# Reading the interface of a minibinder for cyclic pyranopterin monophosphate synthase

The target is cyclic pyranopterin monophosphate synthase from Actinomycetes, an enzyme of molybdenum cofactor biosynthesis. The site is a largely helical surface, bordered by a loop and a strand.

Target sequence: MTFTHLDAAGHARMVDVTLKQPTVRTATARGFVRCAPEVIAALRDGTAPKGDVLAVARIAGIQAAKSTPTLLPLAHVIGVHRASVDLAITDDGVEIEATVGTADRTGVEMEALTSVSVAALAIVDMVKGLDKGTFIENVRIVSKTGGKSGDWVRPGEPGVAAAGAPADGARA

Starting binder, 68 residues: MTYDDLSPKERATFEYLQENYPNYSALQIEEIGTAIAKGVLRRQGIPPTTKAIRKYISEFIDLLFGLN

Computed backbone of the complex, before any changes:
């Protein structure tokens, strides 16, 4: 049995091998809120009765990313350093994309999913008076970066931005 | 709109909200943002149309959460 080469103080550098340092990690999730044409028109025109639906949904999604441990019993408490929520109105509904970033020992997939889910709930809640048939679909992780499991991109998912890429209009 | 466009009262409100937003609902934050957006538009002489207010609210959200 040979001790690893110790430094002059006798400390083995392997003592903390099971304790990983925090690393930069991101996750991006997407979802969709399917809306009748009348709802889509109201969203585009800004005439939904409860106010600025997209603004409320963005805020709700950002707050939810930061509140995920209070909502999910198995989610670790981590520092959410950045959470963005992007919404795009289409002819069939609202596309939602949330990107969450941290420097921590666990990933932020659940934070991204929670962000999309709560943004979607805010949309449904604010437009349900126009169409009770509005519904949420296709909530999924589309990419992640960092951590021991490494990067992952959902097969077949279009246009997924890498973690840490700066947001700008050219990428919208 | 930018932070420099805010009145002294609006800046105090914004800074308090920036430090305390977990205590507010998304709707409350949007209502505060709408009030601020309307105040800025009025002082700039810009009619507070739905489009103008939506633009300023979006910029308010970016500013509040450091996304700009």
């Amino acid at each position: 049995m040979t001790f690893t080469h110790l430094d002059a103080a006798g400390h083995a550098r392997m003592v903390d091998v099971t304790l990983k340092q925090p690393t930069v990690r991101t996750a991006t999730a997407r979802g969709f809120v399917r809306c009748a044409p009348e709802v889509i028109a109201a969203l585009r025109d800004g005439t939904a009765p409860k106010g600025d639906v997209l603004a409320v949904a963005r805020i709700a999604g950002i707050q939810a990313a930061k509140s995920t441990p209070t909502l999910l019993p198995l989610a670790h408490v981590i520092g959410v350093h950045r959470a963005s929520v992007d919404l795009a109105i289409t002819d069939d509904g609202v596309e939602i994309e949330a990107t969450v970033g941290t420097a921590d020992r666990t990933g932020v997939e659940m934070e991204a999913l929670t962000s999309v889910s709560v943004a979607a709930l805010a949309i449904v809640d604010m437009v349900k008076g126009l169409d009770k048939g509005t519904f949420i679909e296709n909530v999924r992780i589309v990419s992640k970066t960092g951590g021991k499991s490494g990067d992952w991109v959902r097969p077949g998912e279009p246009g997924v931005a890498a973690a840490g890429a700066p947001a700008d209009g050219a990428r919208a | 709109m930018t932070y420099d466009d805010l009145s002294p009262k609006e800046r105090a409100t914004f800074e308090y909200l920036q430090e305390n937003y977990p205590n507010y609902s998304a709707l409350q934050i949007e209502e505060i943002g709408t009030a601020i957006a309307k105040g800025v538009l009025r002082r700039q002489g810009i009619p507070p149309t739905t489009k103008a207010i939506r633009k300023y609210i979006s910029e308010f959200i970016d500013l509040l959460f450091g996304l700009n």

On the target, a central helix presents Ala55, Val56, Ile59, Ala60 and Ile62 alongside the polar Arg58, Gln63 and Lys66. The loop carries Lys50 through Asp52, and the strand Arg82 through Ser84.

Every structure here is a computed model, and every outcome is a prediction drawn from those models, with nothing measured. Each variant is compared with the reference, meaning the best design up to that point.

## The central helix and its borders

Q: Is the I61L variant expected to bind less well than the starting reference?

A: Yes, it is predicted to show weaker binding. From binder helix 3, either side chain rests against the target's Ala55, Arg58 and Ile59. The contacts do not explain the loss, though isoleucine's branching may fit this surface better.

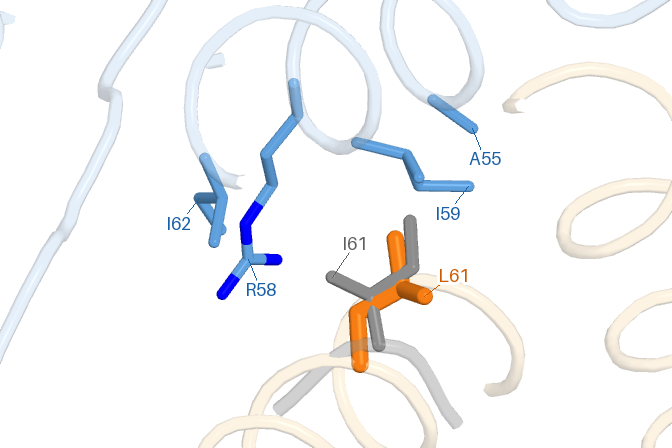
I61L beside target Ala55, Arg58, Ile59 and Ile62, with the old side chain gray, the new one orange and target residues blue. Only one of the repeated predictions is pictured each time, with dashes for its possible hydrogen bonds; the description keeps to bonds found in a majority of the models.

Q: Is the E31K variant predicted to bind more tightly than the reference?

A: Yes, it is, and E31K is carried forward. Glu31, in binder helix 2, has no lasting partner, whereas lysine hydrogen-bonds to the backbone of target Lys50. Its amine can donate to a backbone carbonyl as glutamate cannot, which may explain the gain.

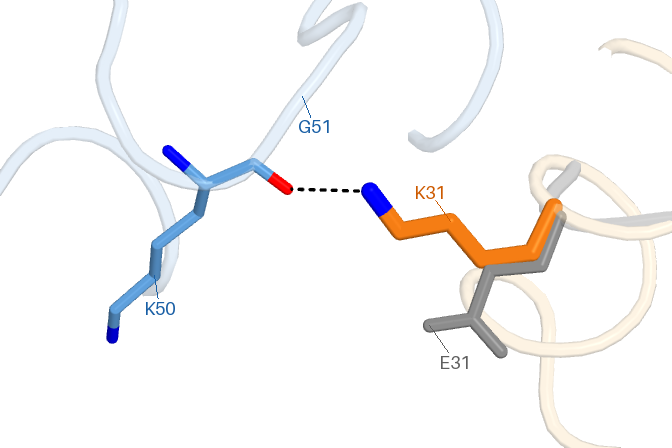
E31K beside target Lys50 and Gly51.

Q: True or false: the L67N variant is predicted to bind less tightly than the reference.

A: True. Leu67, in the binder's tail, lies across the target's Arg82, Ala83 and Ser84, while asparagine finds no stable hold. A polar amide probably gains little by leaving water for this surface.

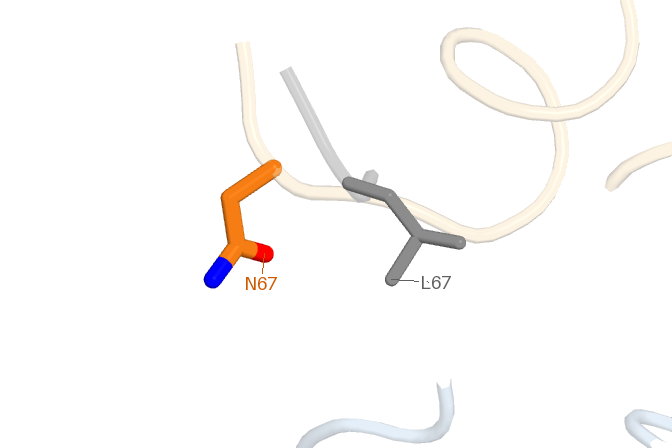
L67N, with the old binder laid onto the new pose.

Q: Is predicted binding preserved in the E30Y variant?

A: No, it is reduced. Binder Glu30, in helix 2, touches target Val56 and sits near the like-charged Asp52. Tyrosine removes that repulsion, adds target Gly51 and Ala55, and hydrogen-bonds to the Asp52 backbone. However, the binder's Ala26, Ser58 and Ile61 each lose contact with a partner, suggesting that the ring displaces its neighbors.

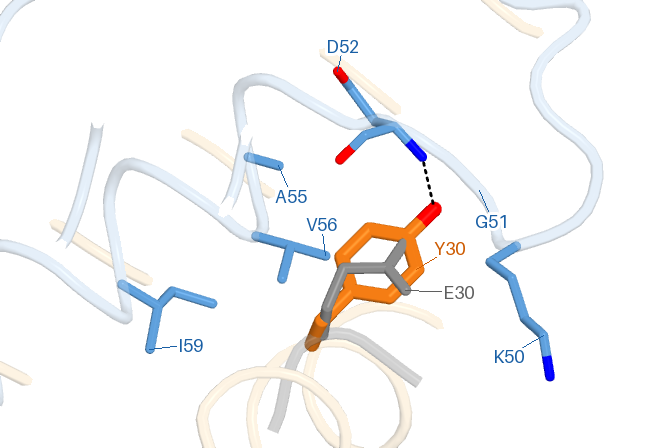
E30Y beside target Gly51, Asp52, Ala55 and Val56.

Q: Imagine a binder that differs from the reference only by Y24Q. How would its computed affinity compare?

A: It would be lower. This binder loop residue keeps its backbone hydrogen bond to target Gln63, but binder Ala26 parts from target Val56. The tyrosine ring may help position the start of helix 2.

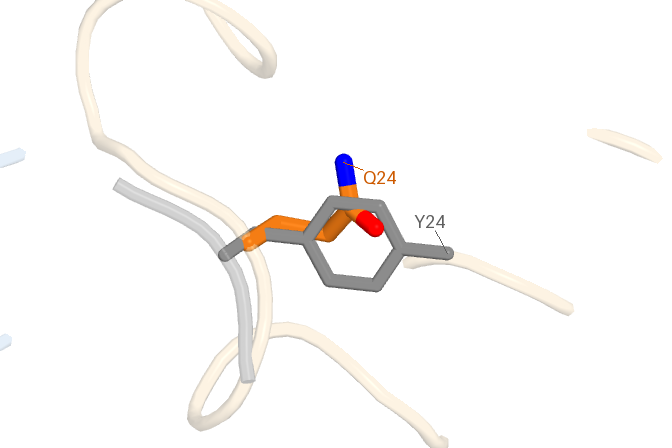
Close-up of Y24Q.

Q: Will the target be bound less tightly in the model after F65Y?

A: Yes, a looser hold is predicted. Phe65, in binder helix 3, covers target Ile59 and Ile62. Tyrosine does too, and also hydrogen-bonds to target Gln63, but binder Tyr21 loses its backbone bond to that residue. The new bond seems to compete with an existing one.

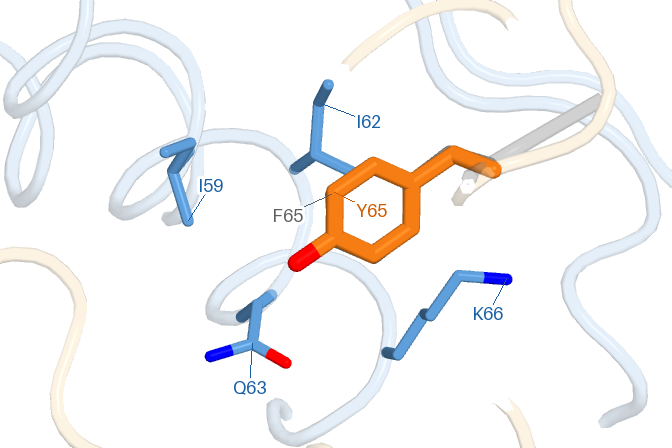
F65Y beside target Ile59, Ile62, Gln63 and Lys66.

## Around target Asp52 and Gln63

Q: Is the I57L variant expected to bind less well than the reference?

A: No, it is predicted to bind better, and I57L joins E31K in the reference. Ile57, in binder helix 3, only grazes target Asp52 and Ala55. Leucine settles against both, probably because it branches farther from the backbone. Binder Glu30 also trades its like-charge approach to Asp52 for a hydrogen bond to that residue's backbone.

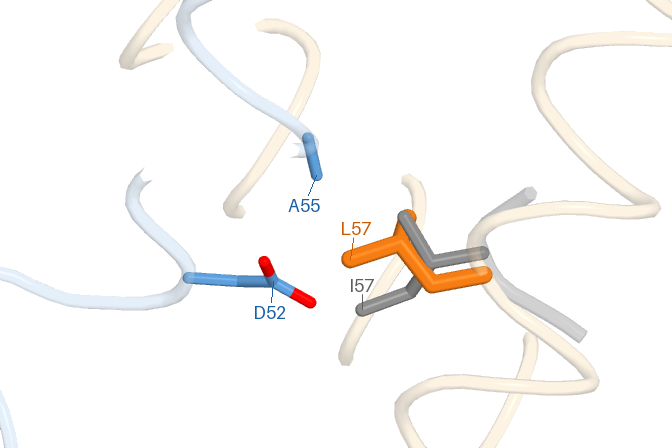
I57L beside target Asp52 and Ala55.

Q: Does the modeled Y21W variant bind more tightly than the reference does?

A: Yes, and Y21W is carried forward. Tyr21, in binder helix 1, leans on target Lys66 and bonds through its backbone to target Gln63. Tryptophan keeps both interactions and also lies against Gln63, so its broader ring plausibly buries more surface.

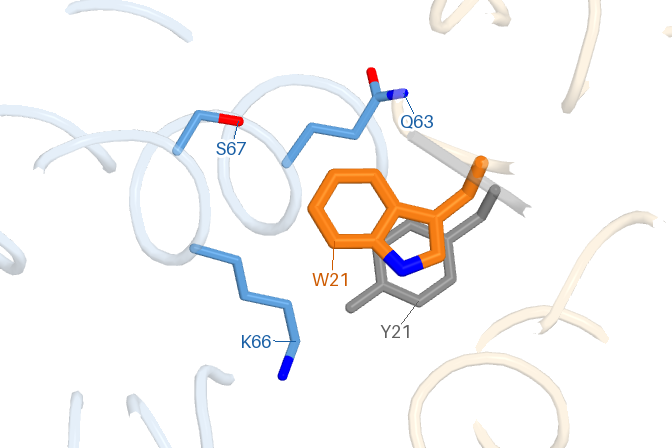
Y21W beside target Gln63, Lys66 and Ser67.

Q: True or false: the F65L variant is expected to bind less tightly than the reference.

A: True, and by a wide margin. Leucine still meets target Ile59 and Ile62, and its backbone gains a bond to target Lys66. Yet binder Glu30, Arg54 and Leu67 lose interactions with target Asp52, Arg44 and Arg82, respectively. Taken with F65Y, this suggests that an unsubstituted aromatic ring seats the binder best.

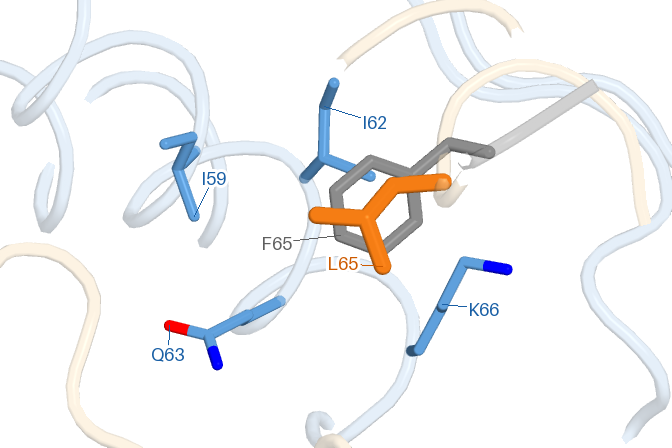
F65L beside target Ile59, Ile62, Gln63 and Lys66.

Q: Is computed binding preserved in the W21P variant?

A: No, it is reduced. The backbone bond to target Gln63 survives, but the packing that tryptophan provides against Gln63 and Lys66 disappears. Proline is probably too small to cover them, and it may also strain helix 1.

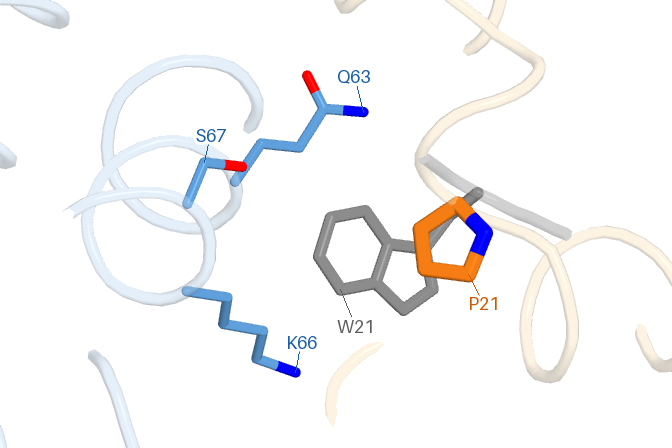
W21P beside target Gln63, Lys66 and Ser67.

Q: Imagine changing the reference only by E30N. How would predicted affinity compare?

A: It would be much lower. Asparagine touches target Val56 and Ile59 but gives up glutamate's hold on Asp52, which binder Leu57 also leaves. Binder Arg54 abandons the backbone of target Leu43 and Arg44 for a salt bridge with Asp52. That bridge also appears with E30Y, so Glu30 may help keep this corner in a more favorable arrangement.

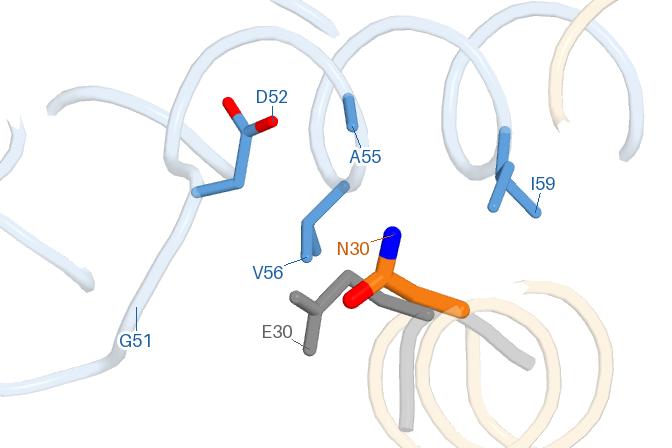
E30N beside target Asp52, Val56 and Ile59.

## The nonpolar face, target Arg58 and the strand

Q: Will the target be bound less tightly after L27M, according to the prediction?

A: No, it is predicted to be held about as tightly, and the reference keeps Leu27. Both side chains reach from binder helix 2 to target Met126, and they seem to offer similar nonpolar surface. Binder Glu30 loses its bond to the target's Asp52 backbone, with no evident net cost.

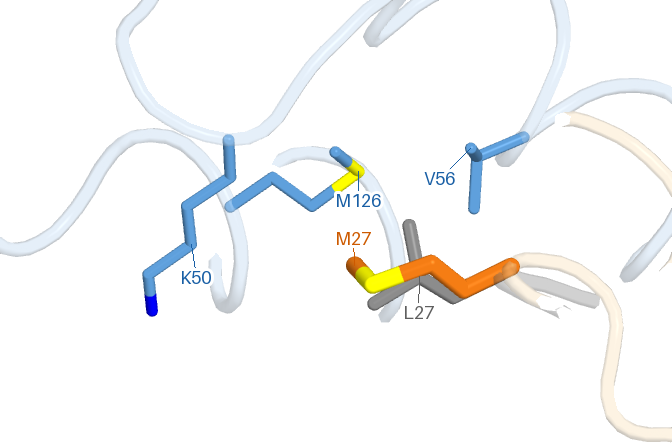
L27M beside target Lys50, Val56 and Met126.

Q: Would the A26N variant be expected to bind less well than the reference?

A: Yes, its predicted binding is far weaker. Ala26, in binder helix 2, nestles among target Val56, Ile59 and Ala60, with its backbone bonded to target Gln63. Asparagine leaves Val56 and bonds to Gln63 through its side chain, while binder Trp21 and Tyr24 lose their backbone bonds there. The larger, polar group appears to disrupt a close fit.

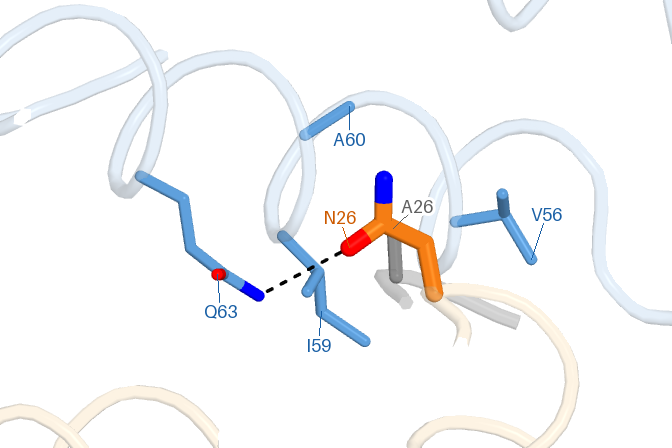
A26N beside target Val56, Ile59, Ala60 and Gln63.

Q: Is the D62E variant expected to bind more tightly than the reference?

A: No, it is predicted to bind much less tightly. Either acid, placed in binder helix 3, forms a salt bridge with target Arg58. With glutamate, however, binder Leu67 leaves target Ser84 and binder Glu30 loses its bond to target Asp52. The extra length may shift the binder, though the contacts hardly explain so large a drop.

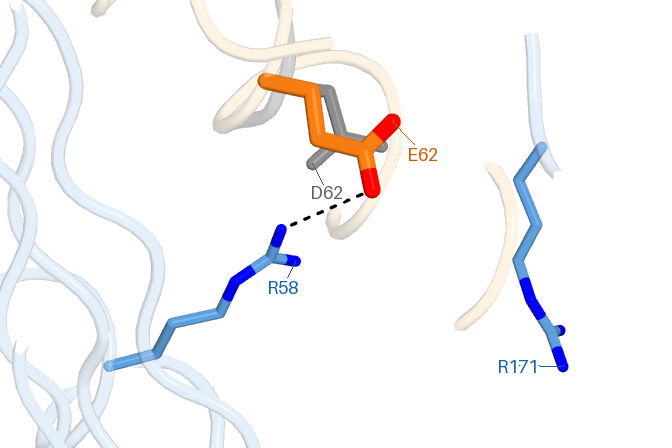
D62E beside target Arg58 and Arg171.

Q: True or false: the A26M variant is computed to bind less tightly than the reference.

A: True. Methionine keeps alanine's nonpolar partners but loses the backbone bond to target Gln63, and binder Phe65 lifts off target Ile59. Even a hydrophobic side chain can apparently be too large for this spot.

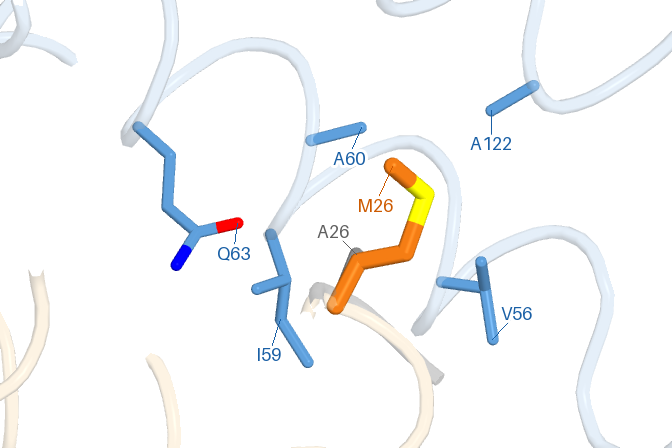
A26M beside target Val56, Ile59, Ala60, Gln63 and Ala122.

Q: Is predicted binding preserved in the A26K variant?

A: No, it is greatly reduced. The model cannot place this binder reliably, so there are no new contacts to interpret. A long, charged side chain presumably cannot occupy the snug nonpolar space that holds alanine.

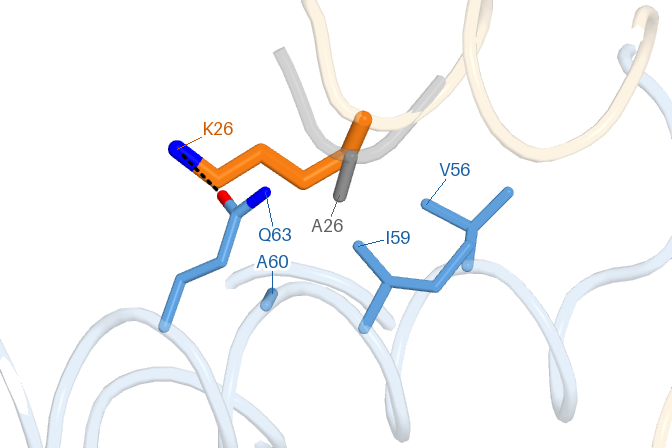
A26K with target Val56, Ile59, Ala60 and Gln63.

Q: Suppose the only mutation made to the reference is L67V. How would modeled affinity compare?

A: It would be lower. Valine, like asparagine, fails to maintain leucine's contact with target Arg82, Ala83 and Ser84. Since valine is nonpolar, the position seems to need leucine's reach and shape beyond simple hydrophobicity.

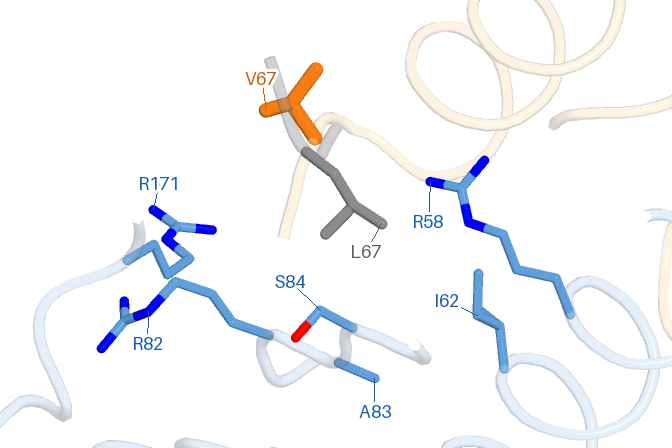
L67V with target Arg82, Ala83 and Ser84.

Q: Will the target be bound less tightly in the model after D62Y?

A: Yes, a far looser hold is predicted. Tyrosine spreads over target Arg58, Ile62 and Ser84 and hydrogen-bonds to the backbone of target Val85, but the salt bridge is gone. Binder Glu30, Arg54 and Leu57 lose interactions too. As with D62E, a larger side chain may push the binder out of position.

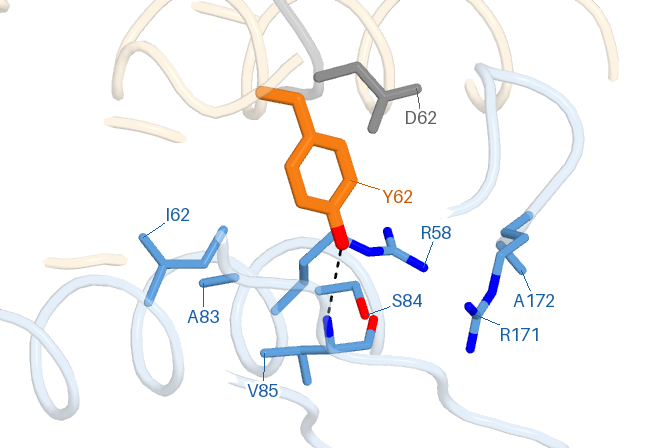
D62Y beside target Arg58, Ile62, Ser84 and Val85.

## The interface as a whole

The best design overall is Y21W/E31K/I57L. Its interface is modeled with confidence, and it is predicted to bind far better than the starting binder.

Final sequence: MTYDDLSPKERATFEYLQENWPNYSALQIEKIGTAIAKGVLRRQGIPPTTKAIRKYLSEFIDLLFGLN

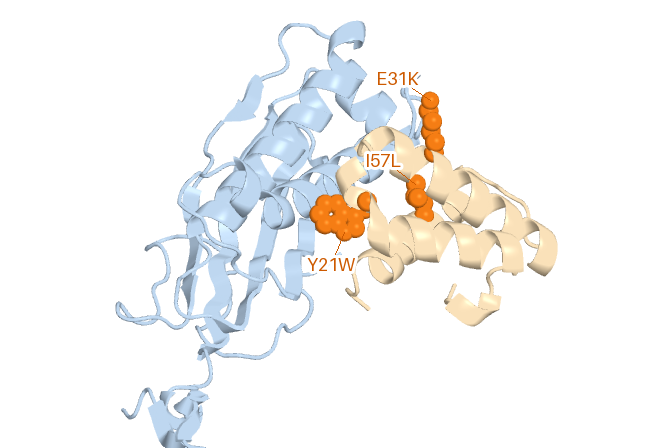
The whole final complex, with the target pale blue, the binder pale orange and the Y21W/E31K/I57L side chains as orange spheres.

The predictions favor a closely fitted nonpolar center, with binder Ala26, Ile29, Ile61 and Phe65 gathered around target Ile59. Among the residues tried, position 26 does best when small, 61 as isoleucine and 65 as a plain aromatic ring. Farther out, they favor a broad tryptophan at 21, tyrosine at 24, and leucines at 57 and 67 to reach the target's loop and strand. Binder position 27 accepts either leucine or methionine.

Among the binder's polar residues, they favor the short Asp62 paired with target Arg58, and Glu30 at the backbone of target Asp52. Binder Arg54 and Ser58 supply further hydrogen bonds but are not varied here. Lysine is preferred at 31, although its bond to target Lys50 is not a steady feature of the final model.

The predictions disfavor added bulk at binder positions 26 and 62, smaller side chains at 21, 65 and 67, and new hydrogen bonds that come at the expense of the binder's backbone bonds to target Gln63.